Biochemist: The target is a DUF721 domain-containing protein from Nitrososphaerota, or possibly one domain of it. Its sequence is: MSDLKVEILLPLYYNQDQSGKRKEVEGSKFTEIFDDLMDRFGGCTVDDTPLLGGWVDPKTKDRISDTNTTYWAVCKKTKKNMEFLHKLKKVLKKRFEQEDIMMYFVTITRI

The starting design is a 73-residue minibinder: SRYLRLRGDITTEQEGDAQIVRFRFRDDDGRPRHAIYRYRAGQLELLATNALPEDMAQIRWWALILGRMFAPR

Predicted complex (target, then binder):
Amino acid sequence: MSDLKVEILLPLYYNQDQSGKRKEVEGSKFTEIFDDLMDRFGGCTVDDTPLLGGWVDPKTKDRISDTNTTYWAVCKKTKKNMEFLHKLKKVLKKRFEQEDIMMYFVTITRI
Amino acid sequence: SRYLRLRGDITTEQEGDAQIVRFRFRDDDGRPRHAIYRYRAGQLELLATNALPEDMAQIRWWALILGRMFAPR
């Protein structure tokens, strides 16, 4: 049974509002995802160094910059854990008001 | 062993060159608690709290994370 390192990139700011401002995401949304991963997987690590990134919106072709922080956890690759991760992605998209949330895993071997 | 679940109203707000991190939450016994920190230039200052001493390390940990996240680079 494989171990997975699951990484989740979360934006610090909501998308621009009608006045062009980007509001800070509330601190509670970051503590909530940390707690969710702790509860489900027994651990969570935060990389609190914000990283600047960019992407192209496939619908509008706009070039969009963002600032993200990374949350990661280790879990077993099981059907239940994959179902949890798919549900979590949907929850995070709504919670952070994003069309998509970058979430991926890599297979690891623990020593 | 057991960590505090920081669920509640947790916000950051810029005041001048500092980030003010405010915590309003319920502790493990369900009692309302708060903590307010100022983060400036890599330094954290506790402004006010009624949190239990045993919870303060975790609250401070989040204050550092949130303060650094939103500080200008």
């Amino acid at each position: 049974m494989s171990d997975l390192k699951v990484e989740i990139l979360l934006p610090l700011y909501y998308n621009q509002d009608q006045s062009g401002k980007r509001k800070e995401v509330e601190g509670s949304k970051f503590t909530e995802i940390f707690d969710d991963l702790m509860d489900r997987f027994g651990g969570c690590t935060v990389d609190d160094t914000p990283l600047l990134g960019g992407w192209v919106d496939p619908k509008t072709k706009d070039r969009i910059s963002d600032t993200n922080t990374t949350y990661w956890a280790v879990c077993k690759k099981t059907k239940k854990n994959m179902e949890f991760l798919h549900k979590l992605k949907k929850v995070l998209k709504k919670r952070f008001e994003q069309e998509d949330i970058m979430m991926y895993f890599v297979t690891i071997t623990r020593i | 062993s057991r960590y505090l679940r920081l669920r509640g109203d947790i916000t950051t707000e810029q005041e001048g060159d500092a980030q003010i991190v405010r915590f309003r939450f319920r502790d493990d016994d369900g009692r309302p608690r708060h903590a307010i920190y100022r983060y400036r230039a890599g330094q954290l200052e506790l402004l006010a709290t009624n949190a239990l001493p045993e919870d303060m390390a975790q609250i401070r940990w989040w204050a550092l994370i949130l303060g650094r996240m939103f500080a200008p680079r």

What does the site look like?

Structural biologist: It centres on a target helix bearing Phe30 and Phe34 and the acidic Asp35, Asp36 and Asp39, with Glu24 on a nearby loop and Asp48 on a strand. The binder meets it mainly with two helices and a strand. All structures and binding outcomes here are computed, not measured.

Biochemist: After Q19R, does the binder hold the target more or less avidly?

Structural biologist: More avidly, the prediction suggests. Gln19, on the binder's second strand, only grazes target Glu24, whereas the longer, positive arginine forms a salt bridge with it. Binder Arg7 also gains a bridge to target Asp36, while Arg73 eases away from target Pro50. This candidate becomes the working design.

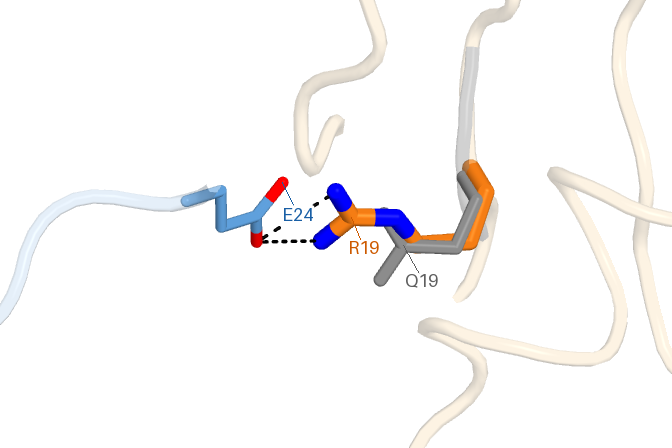
Q19R beside target Glu24, with the old side chain gray, the new one orange and the target's residues blue. Only one of the repeated predictions is pictured each time, with dashes for its possible hydrogen bonds; the text goes by what most predictions agree on, which may be fewer bonds.

Biochemist: Does I65T weaken or strengthen binding?

Structural biologist: It greatly weakens predicted binding. Ile65, on the binder's second helix, rests against target Asp48, and with threonine no reliable pose emerges. The position probably needs a nonpolar surface, so isoleucine stays.

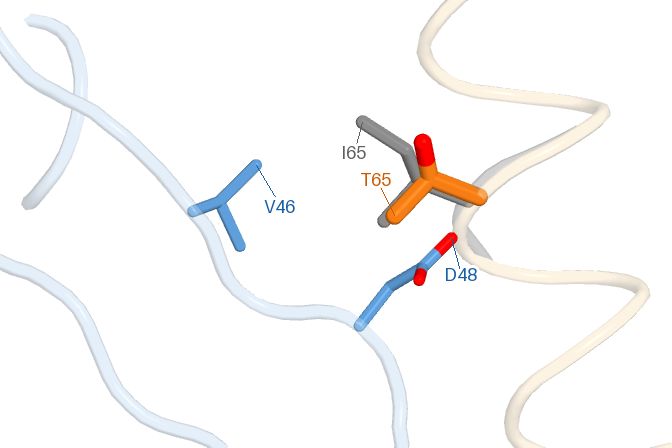
I65T laid onto the earlier pose, near target Val46 and Asp48.

Biochemist: Does I10H+R68E make the binder stick better?

Structural biologist: No, modelled binding is far worse, with no dependable placement. Binder Ile10 makes backbone hydrogen bonds to target Gly27 and Ser28, and Arg68 pairs with target Asp48. Histidine may fit poorly and glutamate may repel the aspartate, but this candidate cannot separate the two.

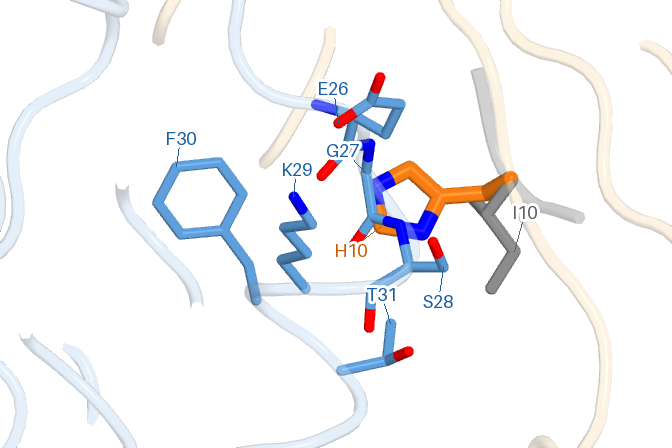
I10H laid onto the earlier pose, near target Gly27, Ser28 and Thr31.

Biochemist: With I10V, is binding more or less avid?

Structural biologist: Apparently neither; the prediction is about level. Valine keeps both backbone bonds from the binder's first strand, which may explain the tolerance. It loses contact with target Thr31, and binder Arg7 loses its bridge to target Asp35. The working design stands.

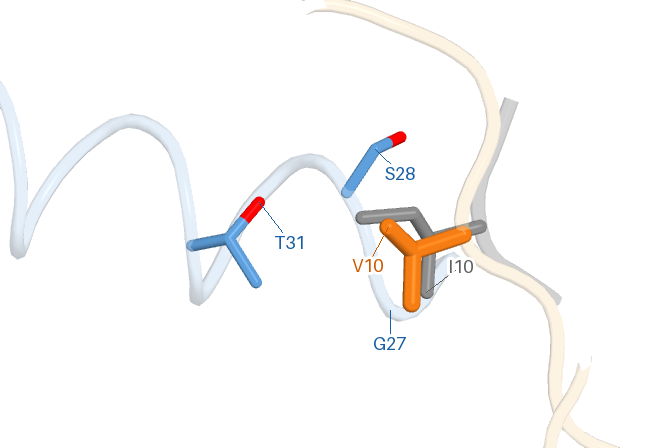
I10V with target Gly27, Ser28 and Thr31.

Biochemist: Does L66F weaken or strengthen the interaction?

Structural biologist: Neither; computed binding is steady. Leu66, on the binder's second helix, lies against target Gly27 and Phe30. Phenylalanine also reaches target Thr31, but binder Ile10, Trp62 and Met69 each give up some contact, perhaps cancelling the gain. Leucine remains.

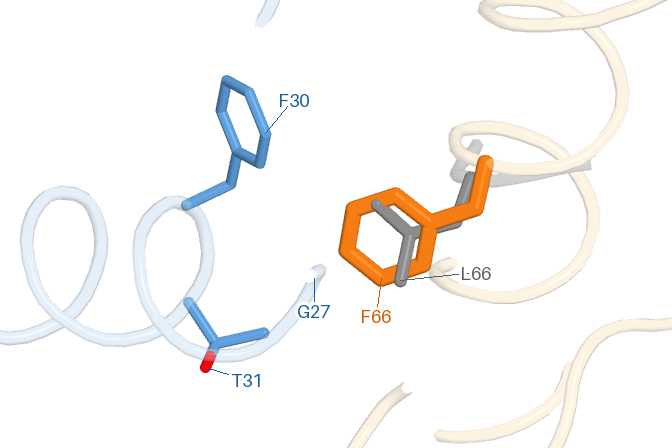
L66F with target Gly27, Phe30 and Thr31.

Biochemist: Would L66K+R73F help the binder stick?

Structural biologist: No, it is predicted to bind far worse, and its pose is uncertain. Lysine puts a charge where binder Leu66 meets target Phe30, which is plausibly costly. The binder's terminal Arg73 only brushes target Pro50, though its replacement could contribute too.

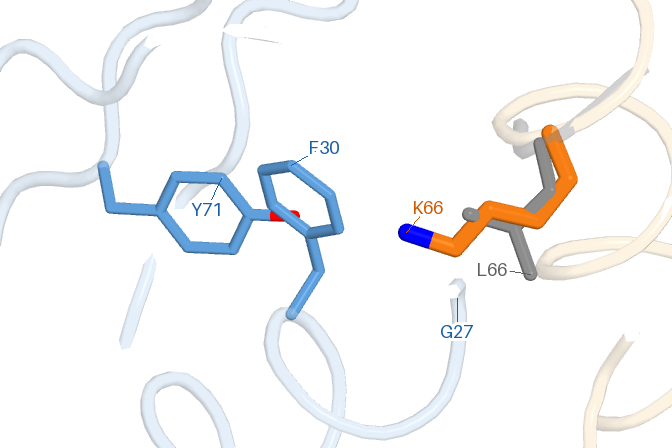
L66K with target Gly27, Phe30 and Tyr71.

Biochemist: After Y3D+I10T, does it bind more or less avidly?

Structural biologist: Less avidly, by the prediction. Tyr3, on the binder's first helix, touches target Phe34 and Met38 and hydrogen-bonds to Asp35. Aspartate makes no lasting contact, perhaps repelled by that acidic helix. Binder Thr10 keeps the backbone bonds but loses target Thr31, so either change may matter. Neither is kept.

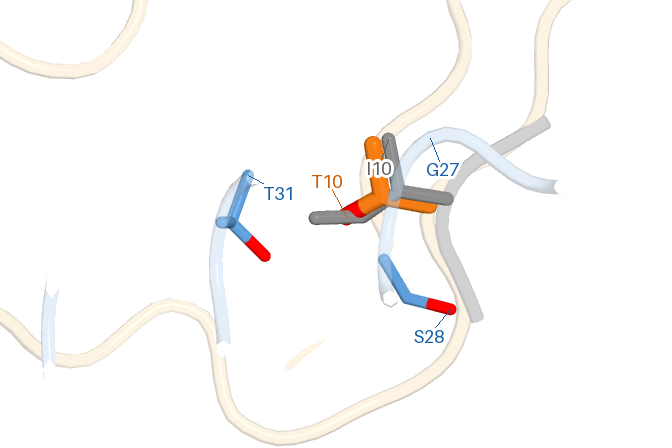
I10T with target Gly27, Ser28 and Thr31.

Biochemist: Does R68E alone weaken or strengthen binding?

Structural biologist: It sharply weakens modelled binding, leaving no credible pose. The salt bridge from binder Arg68 to target Asp48 would give way to facing negative charges. This reversal could by itself account for the result with I10H+R68E, so histidine's effect remains unknown.

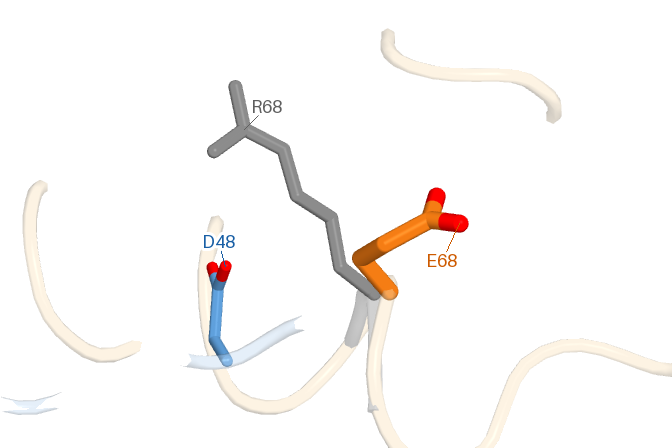
R68E laid onto the earlier pose, beside target Asp48.

Biochemist: Does W62Y+F70L+R73H give a better grip?

Structural biologist: No, the expected grip is far worse, and the binder cannot be placed reliably. Its Trp62 nestles among target Phe30, Thr31, Phe34 and Tyr71, while its Phe70 covers target Leu12, Tyr13, Glu24 and Phe30. Shrinking both probably hollows out the hydrophobic centre, although none of the three changes is isolated.

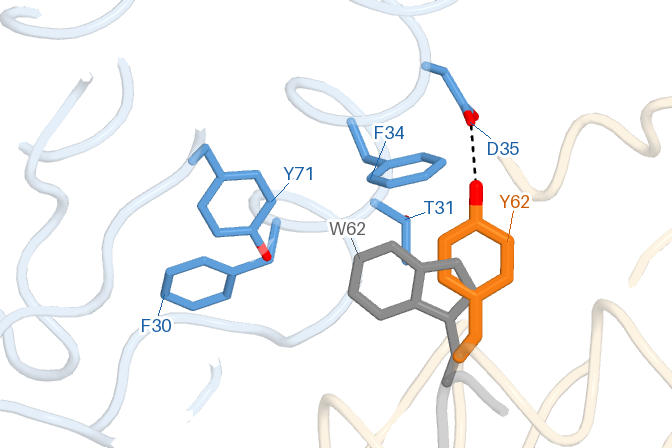
W62Y with target Phe30, Thr31, Phe34 and Tyr71.

Biochemist: Is binding more or less avid after R68K?

Structural biologist: Apparently neither; it looks unchanged in the model. Lysine preserves the bridge to target Asp48, though binder Phe70 slips off target Tyr13. Set beside the glutamate result, this suggests that positive charge matters more here than exact shape. The working design keeps arginine.

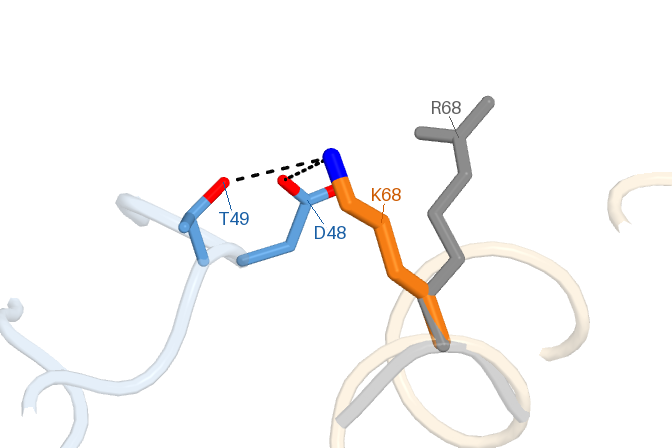
R68K with target Asp48 and Thr49.

Biochemist: And does R19K weaken or strengthen it?

Structural biologist: Neither; predicted binding holds. Lysine still pairs with target Glu24, so either positive residue seems to serve. Binder Arg7 loses its bridge to target Asp35 and binder Phe70 its contact with target Tyr13, at no evident cost. Arg19 stays.

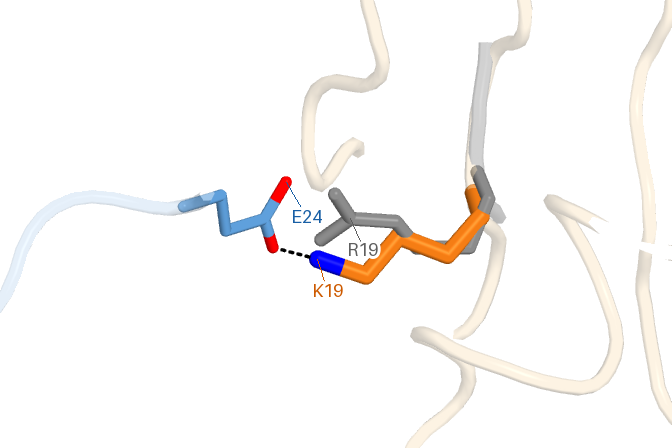
R19K beside target Glu24.

Biochemist: Does Y3R make the binder stick better?

Structural biologist: Yes, it improves computed binding. Arginine gives up tyrosine's packing against target Phe34, still touches Met38, and replaces the hydrogen bond to Asp35 with salt bridges to Asp35 and Asp39. A positive charge seems to suit this acidic patch, even though binder Arg7 loses its own bridge to Asp35. The change joins the working design.

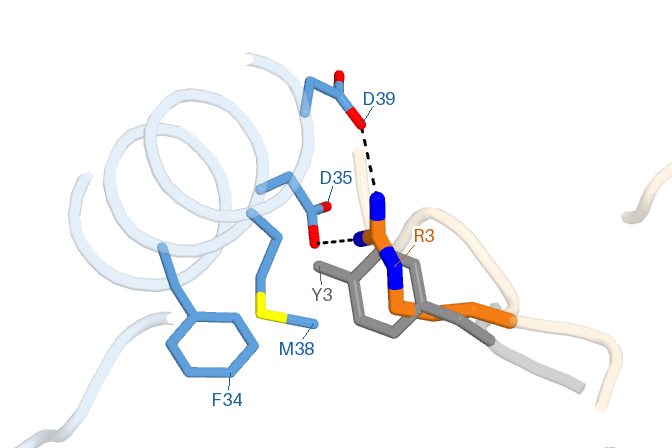
Y3R with target Phe34, Asp35, Met38 and Asp39.

Biochemist: After R3W+R73K, is the target bound more or less avidly?

Structural biologist: Less avidly, it seems from the model. Binder Trp3 makes tyrosine-like contacts with target Phe34, Met38 and Asp35, but forfeits the salt bridges. Lys73 also loses arginine's contact with target Pro50. The missing charge is a likely cause, though not a proven one, and both arginines remain.

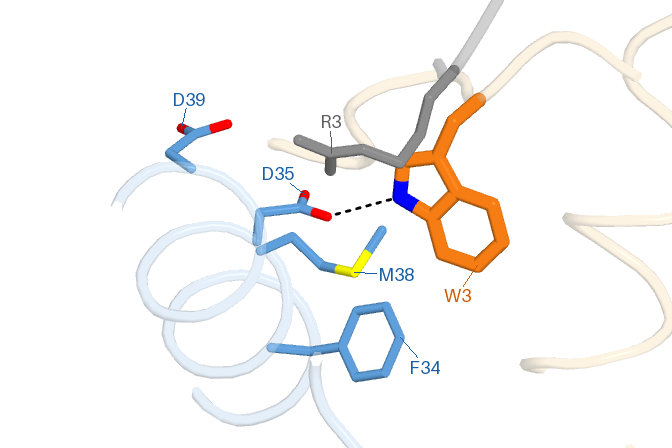
R3W with target Phe34, Asp35, Met38 and Asp39.

Biochemist: Does L6N weaken or strengthen binding?

Structural biologist: It weakens it, as computed. Leu6, on the binder's first helix, leans on target Thr31 and hydrogen-bonds to it through the backbone. Asparagine sustains neither contact, and binder Arg3 and Ile65 lose contacts as well. Leucine may help seat the whole helix, and it stays.

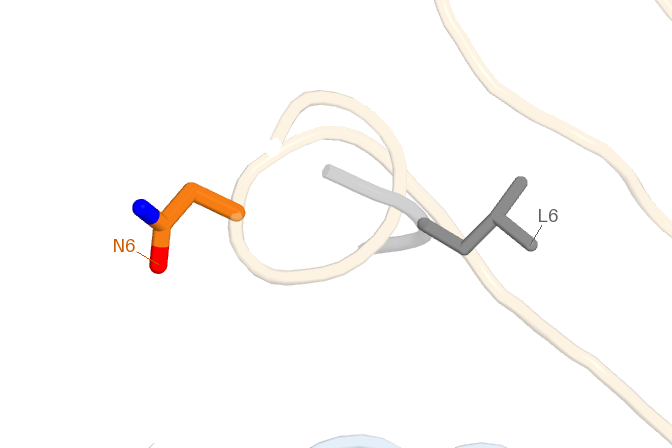
L6N with the old binder laid onto the new pose and no target residue close enough to draw.

Biochemist: Would R7W+R19S+R73Y make it stick better?

Structural biologist: No, predicted binding is far worse. The bridges from binder Arg7 to target Asp36 and from binder Arg19 to target Glu24 vanish, and neither replacement finds a steady partner. Tyr73 touches target Leu52 instead of Pro50. Stripping positive charge from opposite an acidic surface is a plausible explanation for the combined loss.

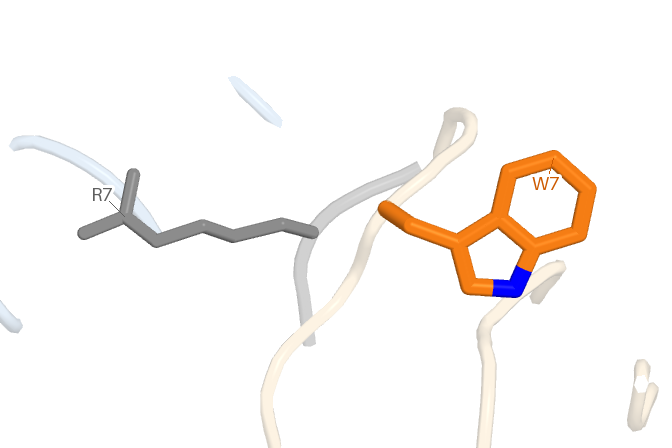
R7W with the old binder laid onto the new pose and no target residue close enough to draw.

Biochemist: With I10V+M69L, does it bind more or less avidly?

Structural biologist: More avidly, the model indicates. Binder Leu69 keeps methionine's contacts with target Leu12, Asp48 and Thr69, and trades Phe30 for Pro50. Val10 retains all of isoleucine's contacts this time. Binder Ile65 also reaches target Val46, and binder Arg7 bridges to target Asp39. Since I10V was neutral earlier, the less flexible leucine may be responsible, but that comparison involves a different working design. Both changes carry forward.

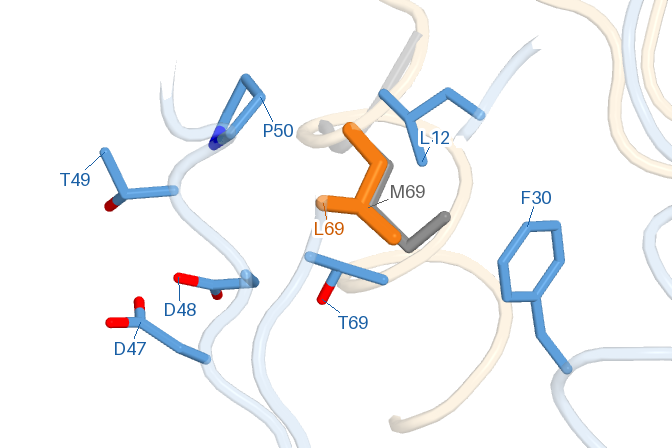
M69L with target Leu12, Phe30, Asp48, Pro50 and Thr69.

Biochemist: Does R5H+T12R+L69H weaken or strengthen the interaction?

Structural biologist: It is expected to weaken it greatly. Binder His5 has a hydrogen bond to target Asp39 in place of a salt bridge, while binder Arg12 turns threonine's hydrogen bond to target Glu24 into one. His69 touches target Leu12 and Phe30 but loses Asp48, Pro50 and Thr69. A polar ring may suit that spot poorly, though the three effects are entangled. None is adopted.

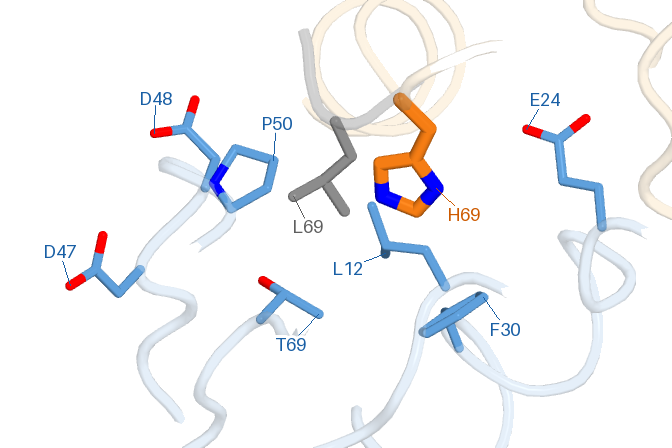
L69H with target Leu12, Phe30, Asp48, Pro50 and Thr69.

Biochemist: Does R5V+W61F+I65V make the binder stick better?

Structural biologist: Yes, modelled binding improves, and all three are kept. Binder Phe61 sits against target Val46, whereas tryptophan met Phe34, and Val65 retains isoleucine's contacts with target Val46 and Asp48. Val5 loses arginine's hold on target Asp35 and Asp39, while binder Arg3 gains packing against both. These mixed gains and losses don't clearly explain the improvement. Valine is close to threonine in shape, however, which hints that polarity was the trouble with I65T.

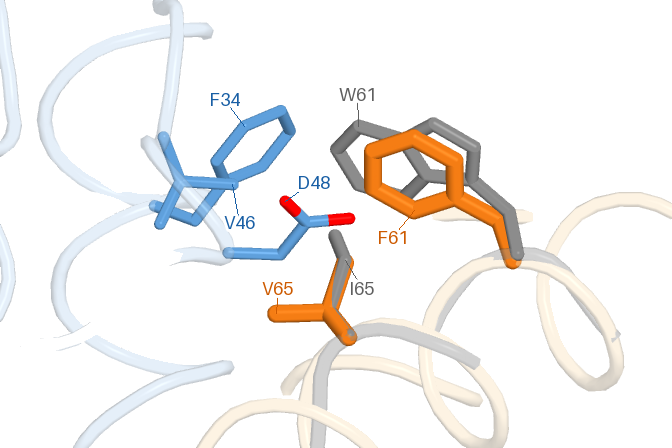
I65V and W61F with target Phe34, Val46 and Asp48.

Biochemist: Which design comes out best overall?

Structural biologist: That candidate, which carries Y3R+R5V+I10V+Q19R+W61F+I65V+M69L. It is predicted to bind far better than the start, with a confidently modelled interface. Its sequence is: SRRLVLRGDVTTEQEGDARIVRFRFRDDDGRPRHAIYRYRAGQLELLATNALPEDMAQIRFWALVLGRLFAPR

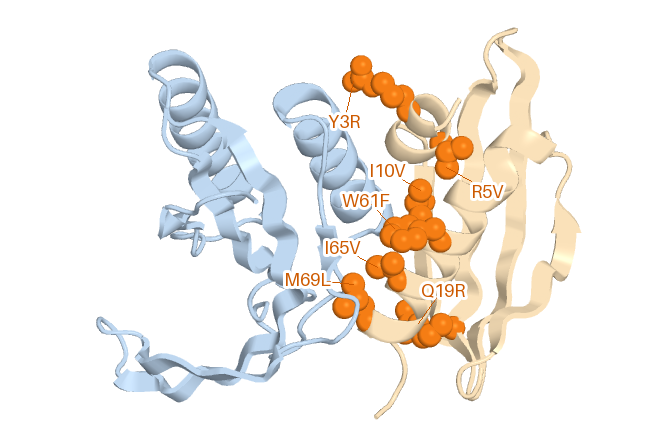
The whole final complex, with the target pale blue, the binder pale orange and side chains that differ from the start as orange spheres.

Biochemist: So what does this target want from a binder?

Structural biologist: The predictions favor a hydrophobic centre bordered by positive charges. The binder's second helix supplies the centre: Trp62, Leu66 and Phe70 gather around target Phe30, Phe61 and Val65 cover target Val46, and Leu69 meets target Leu12 and Pro50.

At the border, binder Arg3 pairs with target Asp35 and Asp39, and binder Arg7 with target Asp35 and Asp36. Binder positions 19 and 68 accept arginine or lysine, facing target Glu24 and Asp48 respectively. The predictions also favor binder Leu6 against target Thr31, and isoleucine or valine at position 10, whose backbone bonds to target Gly27 and Ser28. Not every salt bridge is needed, since the best design does without the one from binder position 5.

The clearest things to avoid in the binder are a negative charge at 68 and polar replacements such as threonine at 65 or asparagine at 6. With less certainty, because the changes come in combinations, the predictions also disfavor charged or polar residues at 66 and 69, shrinking Trp62 and Phe70 together, and removing the positive charges at 3, 7 and 19.